Fitting a nanobody to a helix and a strand edge

A protein surface that mixes greasy and charged side chains poses a double problem: a binder must cover the hydrophobic parts without stranding a charge away from water or a partner. The site studied here, on a Bacillus acetyltransferase of the GNAT family, offered such a mixture along a helix and the neighbouring strands. The binder was a nanobody of 113 residues. Every structure and every change in binding came from computation, not experiment.

The target sequence: MSRSYASYHVIVVEDEVIGRVGLKKKQYDDACVMEYSILIGVSNLYSKGLGTEITKYFISKSFLDPDIQAVVLQVREDNKRAIRCYEKAGFKKEKSYIENQVKVYDMHRIKKEEKITYN

The starting nanobody: QVQLQESGGGLVQAGGSLRLSCAASGNTSSINAMGWYRQAPGKEREFVAAILRLGFTDYADSVKGRFTISRDNAKNTVYLQMNSLKPEDTAVYYCASIDYGYWGQGTQVTVSS

Structure prediction before any mutation:
């Protein structure tokens, strides 16, 4: 296994391509993280919470990999819709920095201890 | 709180088809992402397919075009239609609630040449 790799996912709903997801597994210090990005090209589906639900799915799927300890992303401060989407999916702002005169947030979702449930 | 029961496994010739079912019971109202993983002897569990309540589907590259995942929300049941089966598809197939990390007990699929 390489220390990093990328995968690319086309989002299809009812046989229609509506966007894409990017995932990149990277070693960060002494843990692996999943870098995440999502683009949805149909604006009415944002209002239906699709972006949040897809983001939650990829977080959950990533956490099934025992090497992955966090999901991380970067987002411009002025992208309020994306920030709200990520916060609903459990991301928290960690750091900010200036890139090309625009404030950018680093956001993360840390893998938490799983609740044990009997069936 | 959620029980997952797979069915539909068995022995099939290469090129054949099988349909797996996974019925969820218990506190199912919060389940969004369900799917299938598989594990062949001596190998790690690998992702096969997933479907969300809103209809988004996700497939492993090795099964795209051959397998189709679907769901019946009224029955809390997810199906995996497996066509053009190959010996490499031989594995125990596990239904999963991906949101919660719950697993069924698995169903054996064996594809003979």
């Amino acid at each position: 296994m390489s220390r990093s790799y990328a995968s690319y996912h086309v989002i299809v709903v009812e046989d229609e391509v509506i966007g894409r997801v990017g995932l990149k597994k990277k070693q960060y210090d002494d843990a692996c993280v999943m870098e995440y990005s999502i683009l949805i090209g149909v604006s009415n589906l944002y209002s239906k919470g699709l972006g949040t639900e897809i983001t939650k799915y990829f977080i959950s799927k990533s956490f099934l990999d025992p090497d992955i300890q966090a999901v991380v992303l970067q987002v411009r401060e002025d992208n309020k819709r994306a920030i709200r989407c990520y916060e609903k999916a459990g991301f928290k702002k960690e750091k900010s920095y200036i890139e090309n005169q625009v404030k950018v947030y680093d956001m993360h979702r840390i893998k938490k201890e799983e609740k044990i449930t009997y069936n | 709180q959620v029980q997952l029961q797979e069915s539909g496994g068995g022995l099939v010739q290469a090129g054949g088809s099988l349909r797996l079912s996974c019925a969820a019971s218990g506190n199912t109202s919060s389940i969004n992402a369900m799917g299938w993983y598989r594990q062949a002897p001596g190998k790690e569990r690998e992702f096969v397919a997933a479907i969300l309540r809103l209809g988004f589907t996700d497939y492993a590259d090795s099964v795209k075009g051959r397998f189709t995942i679907s769901r019946d929300n009224a029955k809390n049941t997810v199906y995996l239609q497996m066509n053009s089966l190959k010996p490499e598809d031989t594995a125990v197939y596990y239904c999963a609630s991906i949101d919660y990390g719950y697993w069924g007990q698995g169903t054996q699929v064996t594809v003979s040449s």

Residues are numbered sequentially along each chain, not by an antibody scheme, and all mutations were in the binder. Each candidate was compared with the parent sequence, meaning the best design up to that point.

In the starting model, binder residues Ala33, Ala50, Leu52, Phe56, Asp58 and Ile98 surrounded Tyr57 on the target helix. Phe56 also reached the target's Ile11, Ile54 and Phe58, while Asp58 hydrogen-bonded to that tyrosine and formed a salt bridge with the target's Lys61.

Ala33Pro, in CDR1, gave a large predicted loss. The alanine had rested against target Tyr57, and the proline candidate could not be placed with confidence. Proline removes a backbone NH and restricts the chain, so it may have distorted this part of the binding surface.

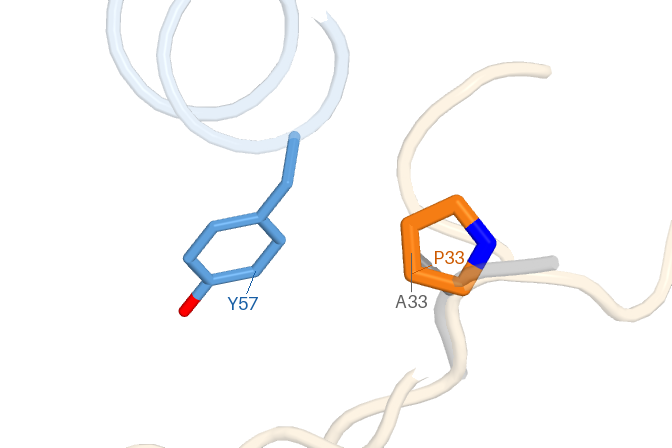
Ala33Pro beside target Tyr57, with the old side chain in gray, the new one in orange and target residues in blue. Dashes in these pictures mark polar contacts in a single prediction; the discussion ignores those that don't recur across predictions.

With Ile98Asp, in CDR3, the modelled interaction became much weaker. Isoleucine had lain across target Tyr57, Ser60 and Lys61, whereas aspartate yielded no reliable pose. A nearby lysine might seem to invite an acid, but the position probably needed a nonpolar side chain to cover the helix.

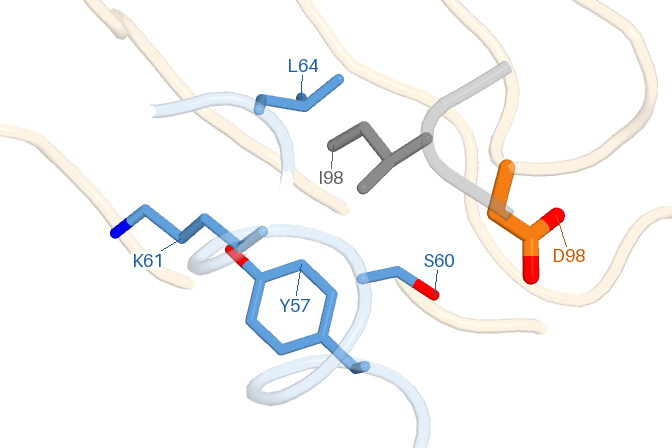
Ile98Asp laid onto the parent's pose, with target Tyr57, Ser60, Lys61 and Leu64.

Leu52Phe, in CDR2, produced a predicted loss. Leucine had touched only target Tyr57; phenylalanine also reached Ser60 and Lys61, but with the nanobody docked differently. The ring may not have fitted the original arrangement.

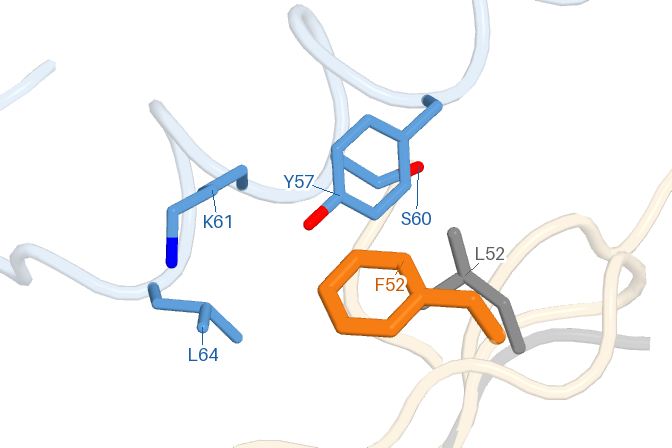
Leu52Phe with the old binder laid onto the new pose, near target Tyr57, Ser60 and Lys61.

Ala50Phe, also in CDR2, made the modelled interaction far weaker. Alanine had sat against target Tyr57, and the ring extended to Ser60, Lys61 and Leu64 in an altered pose. The likely reading is that there was room only for something small. A longer list of contacts means little if the whole binder must move to make them.

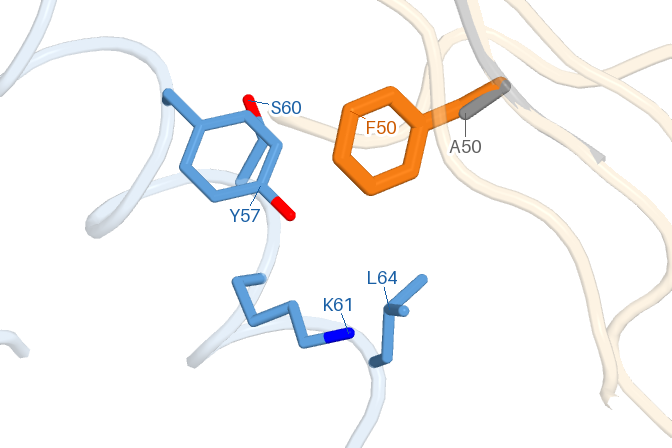
Ala50Phe with the old binder laid onto the new pose, near target Tyr57, Lys61 and Leu64.

The next candidate combined Leu54Ile, Phe56Ile and Asp58Tyr in CDR2, and the predicted loss was large. Binder Leu54 had packed against target Leu50 and Glu53, Phe56 had occupied the hydrophobic patch, and Asp58 had supplied a hydrogen bond and a salt bridge. No dependable pose remained, and the blame could not be divided among the three.

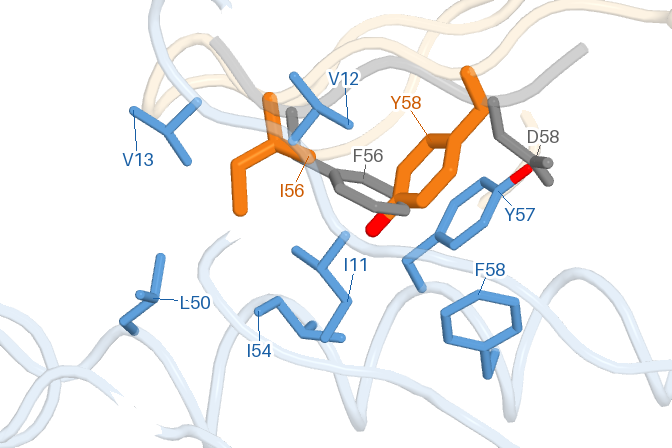
Phe56Ile and Asp58Tyr among target Ile11, Ile54, Tyr57 and Phe58.

Asn32Asp, Ile98Asp and Gly101Phe together also brought a large predicted loss, leaving the docking uncertain. Binder Asn32 had hydrogen-bonded to target Glu53, which an aspartate would tend to repel, and Gly101 had only grazed target Leu64. Ile98Asp had been damaging alone, so this said little about the other two mutations.

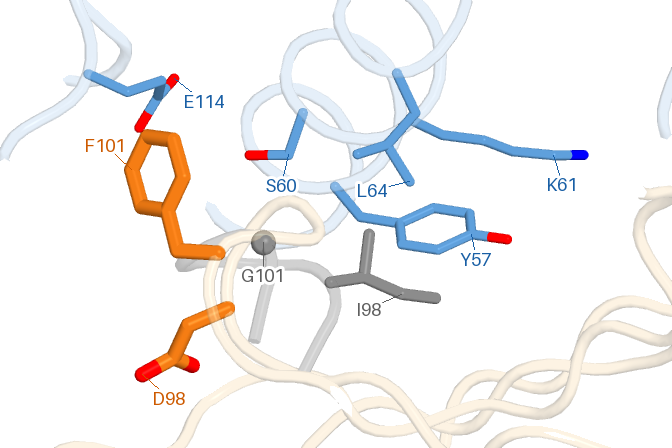
Ile98Asp and Gly101Phe laid onto the parent's pose, near target Tyr57, Lys61 and Leu64.

Leu52Lys, Tyr100Leu and Gly101Ala gave a predicted gain. Position 52 exchanged packing on target Tyr57 for a salt bridge with target Glu53. In CDR3, position 100 made no lasting contact before or after, and position 101 still only brushed target Leu64. The salt bridge was a plausible cause, although no candidate isolated it.

The pose also shifted. Binder Tyr37 gained a hydrogen bond to target Lys61, binder Phe47 met target His9, and binder Thr57 formed a backbone hydrogen bond with target Val12. In exchange, binder Phe56 left target Phe58, binder Ile98 left target Ser60, and binder Asp58 lost its salt bridge. This candidate became the parent sequence, with all three mutations carried forward.

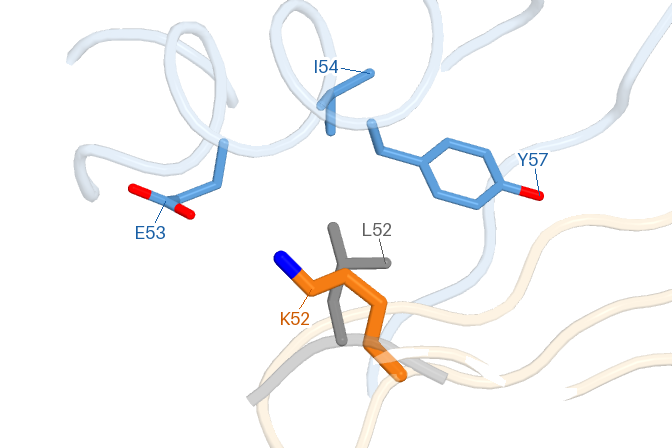
Leu52Lys with target Glu53, Ile54 and Tyr57.

Phe56Tyr, Tyr59Asn and Ile98Val weakened the modelled interaction greatly, and no trustworthy pose emerged. In the parent, binder Phe56 packed on target Ile11, Glu53, Ile54 and Tyr57, and binder Tyr59 bonded backbone to backbone with target Val10 while covering Val12. Binder Ile98 lay on the helix. Each mutation added polarity or removed bulk at a packing site, so any could have contributed.

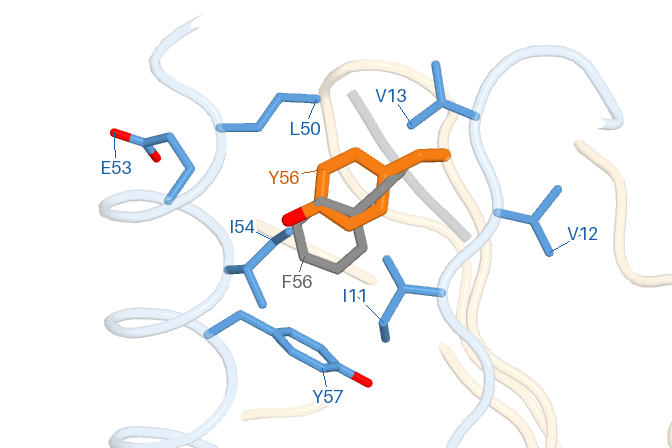
Phe56Tyr laid onto the parent's pose, among target Ile11, Glu53, Ile54 and Tyr57.

A large predicted loss followed Lys52Arg, Phe56Met and Tyr59Val. Arginine kept the salt bridge to target Glu53 and added packing on Tyr57, but methionine held only target Ile11 and Tyr57, and valine made no stable contact. Binder Ile98 regained target Ser60, while binder Tyr37, Phe47 and Asp58 each lost a contact. The pattern suggested a loosened grip on the strand, for which the salt bridge could not compensate.

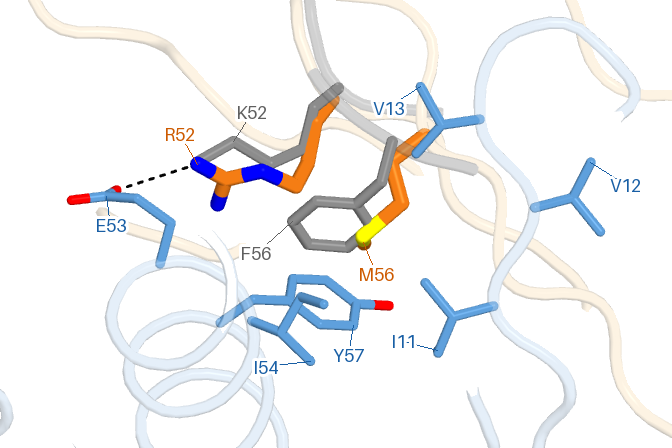
Phe56Met and Lys52Arg with target Ile11, Glu53, Ile54 and Tyr57.

Asp58Thr alone left the modelled interaction much weaker. In this parent the aspartate hydrogen-bonded to target His9 and Tyr57 and packed against both, as well as Ile11 and Phe58. Threonine gave no convincing pose, perhaps because one hydroxyl could not replace a carboxylate serving two partners.

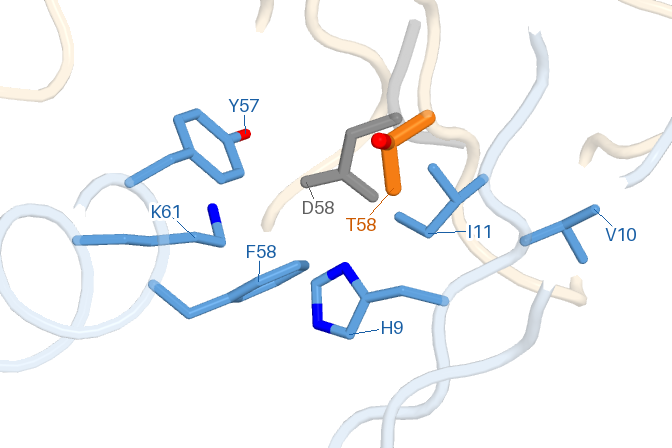
Asp58Thr laid onto the parent's pose, with target His9, Ile11, Tyr57 and Phe58.

For Phe56Ser, Thr57Phe and Asp58Arg, the predicted loss was again large, with no settled binding position. Serine removed the ring from the hydrophobic patch, and arginine put a long positive side chain near target Lys61. Either could have hidden any effect at binder position 57, whose backbone had bonded to target Val12.

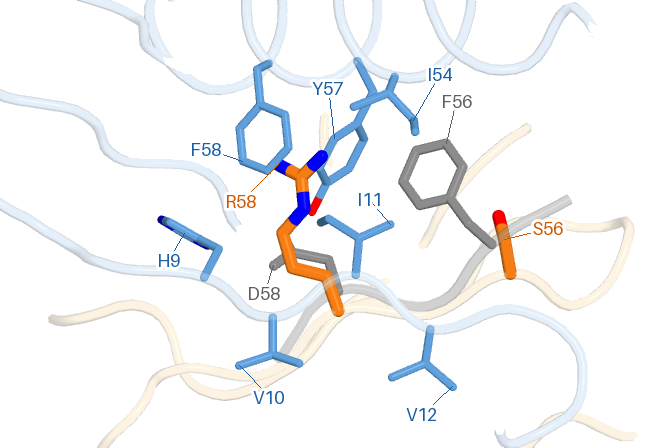
Asp58Arg and Phe56Ser laid onto the parent's pose, near target His9, Ile11, Ile54 and Tyr57.

Asp58Leu caused a large predicted loss, and the complex could not be modelled confidently. Leucine is close to aspartate in shape and might have suited target Ile11 and Phe58, but its side chain cannot hydrogen-bond to target His9 or Tyr57. Those polar contacts apparently mattered more than added hydrophobicity.

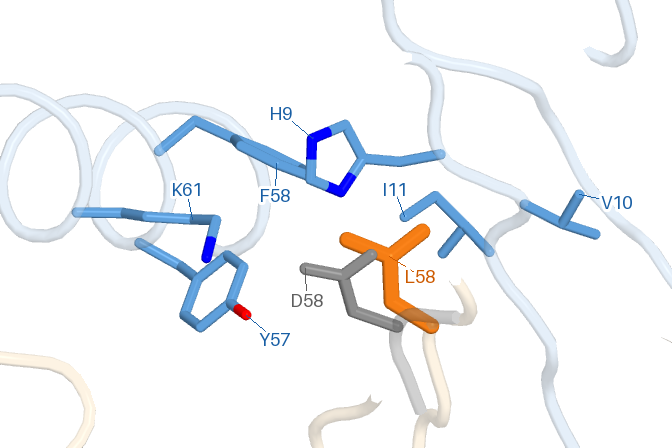
Asp58Leu laid onto the parent's pose, with target His9, Ile11, Tyr57 and Phe58.

Phe56Tyr by itself made the modelled interaction far weaker, and no pose was reliable. The only addition was a hydroxyl, on a ring that had nestled against target Ile11, Ile54 and Tyr57. It probably lacked either space or a partner there. This mutation could have been enough to explain the earlier triple that contained it.

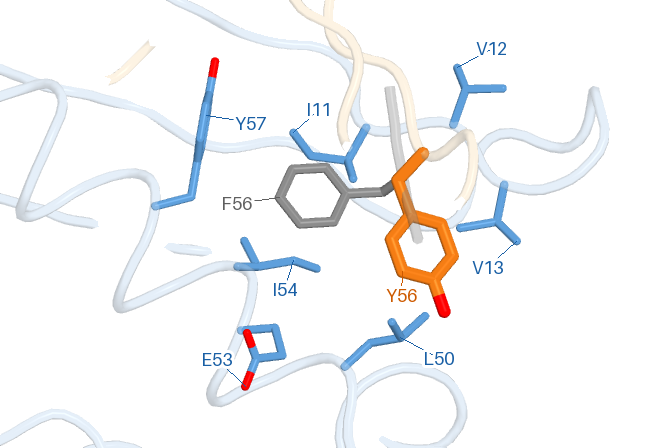
Phe56Tyr laid onto the parent's pose, with target Ile11, Val13, Ile54 and Tyr57.

Gly55Lys, Asp58Phe and Tyr59His led to a large predicted loss and an unresolved pose. Binder Gly55 had scarcely reached target Val13, but the other two residues had held the strand at target His9, Val10 and Val12. Removing the aspartate's hydrogen bonds was a likely cause, though not a separable one.

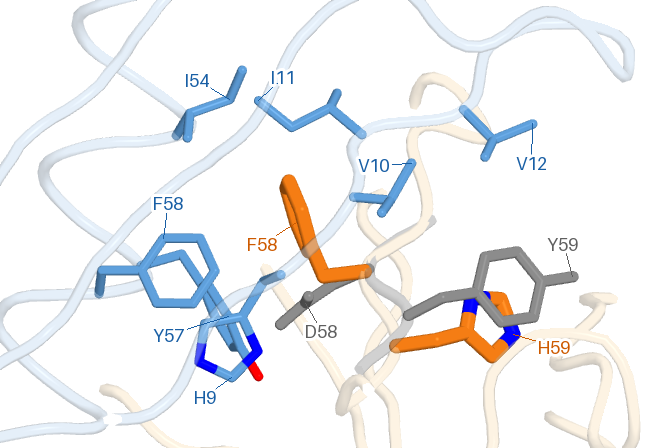
Asp58Phe and Tyr59His near target His9, Val10, Val12 and Tyr57.

The modelled interaction was also much weaker with Lys52Ala, Asp58Glu and Ala101Asn, which gave no credible docking. Alanine could not keep the salt bridge to target Glu53, glutamate lengthened the acid between target His9 and Tyr57, and position 101 had been at the fringe of the interface. Their individual costs could not be read from this candidate.

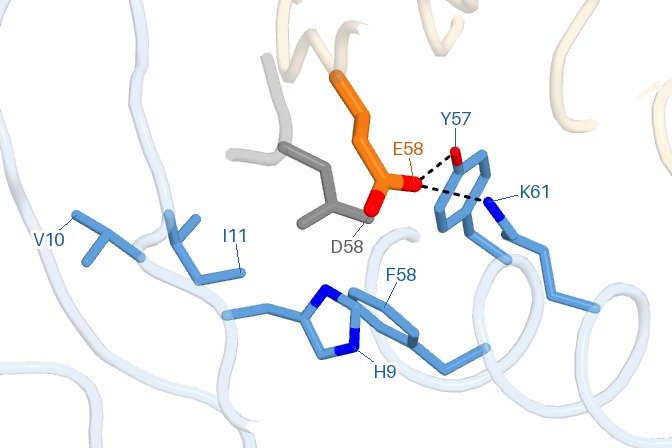
Asp58Glu with target His9, Ile11, Tyr57 and Lys61.

Thr57Met, in CDR2, made the modelled interaction stronger. The backbone hydrogen bond to target Val12 survived, and methionine now packed against that valine too. Binder Leu54 also gained contact with target Glu53. A flexible nonpolar side chain seemed to add coverage without disturbing the strand pairing. This candidate became the parent sequence.

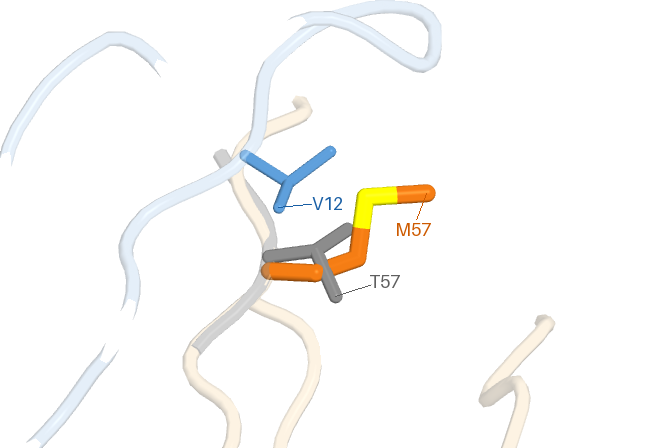
Thr57Met beside target Val12.

Asp58Glu on its own produced a large predicted loss. Glutamate kept all the aspartate's contacts, including the hydrogen bonds to target His9 and Tyr57 and the salt bridge to target Lys61, which was present again in this parent. Elsewhere, binder Tyr37 lost target Leu64 and binder Glu44 lost target Met1. The extra methylene may have nudged the framework away, but the contacts did not fully explain so large an effect.

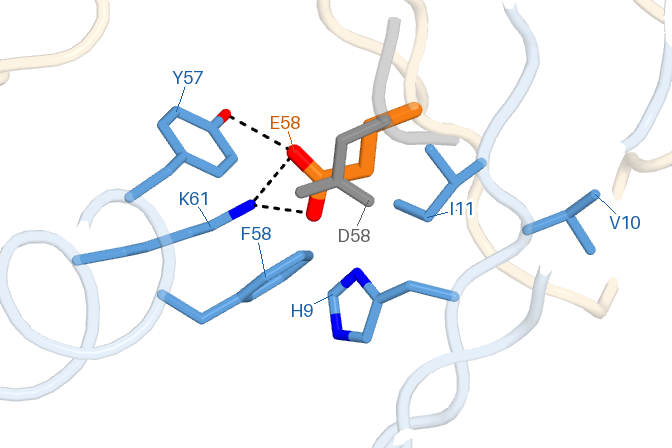
Asp58Glu among target His9, Tyr57, Phe58 and Lys61.

The best design overall carried Leu52Lys, Thr57Met, Tyr100Leu and Gly101Ala. It showed a large predicted gain over the start, with a confidently modelled interface.

Its sequence: QVQLQESGGGLVQAGGSLRLSCAASGNTSSINAMGWYRQAPGKEREFVAAIKRLGFMDYADSVKGRFTISRDNAKNTVYLQMNSLKPEDTAVYYCASIDLAYWGQGTQVTVSS

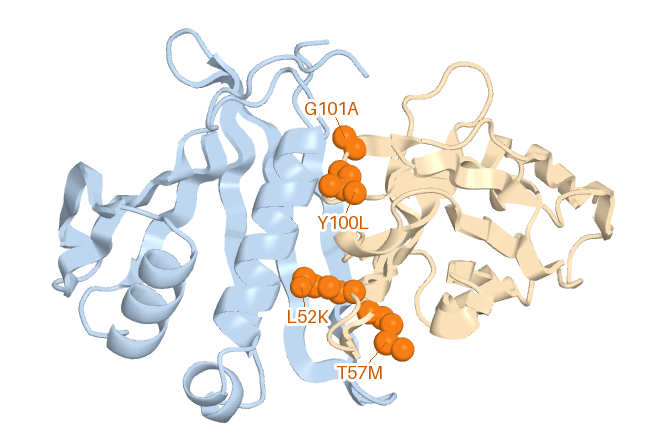
The final complex, with the target in pale blue, the binder in pale orange and the side chains that differ from the start as orange spheres.

The predictions favored a binder that held helix and strand together. Around target Tyr57 they favored alanine at binder positions 33 and 50 and nonpolar isoleucine at 98. They favored phenylalanine at 56 against target Ile11 and Ile54, and specifically aspartate at 58 between target His9 and Tyr57. A lysine at 52 facing target Glu53 was part of the preferred design, though never tested alone.

Along the strand, the favored arrangement paired the backbones of binder Met57, Tyr59 and Asp61 with target Val12, Val10 and Tyr8, with the methionine and tyrosine side chains covering Val12. The predictions argued against proline at binder position 33, phenylalanine at 50 or 52, an acid at 98, a hydroxyl on the ring at 56, and every replacement tried at 58, even glutamate.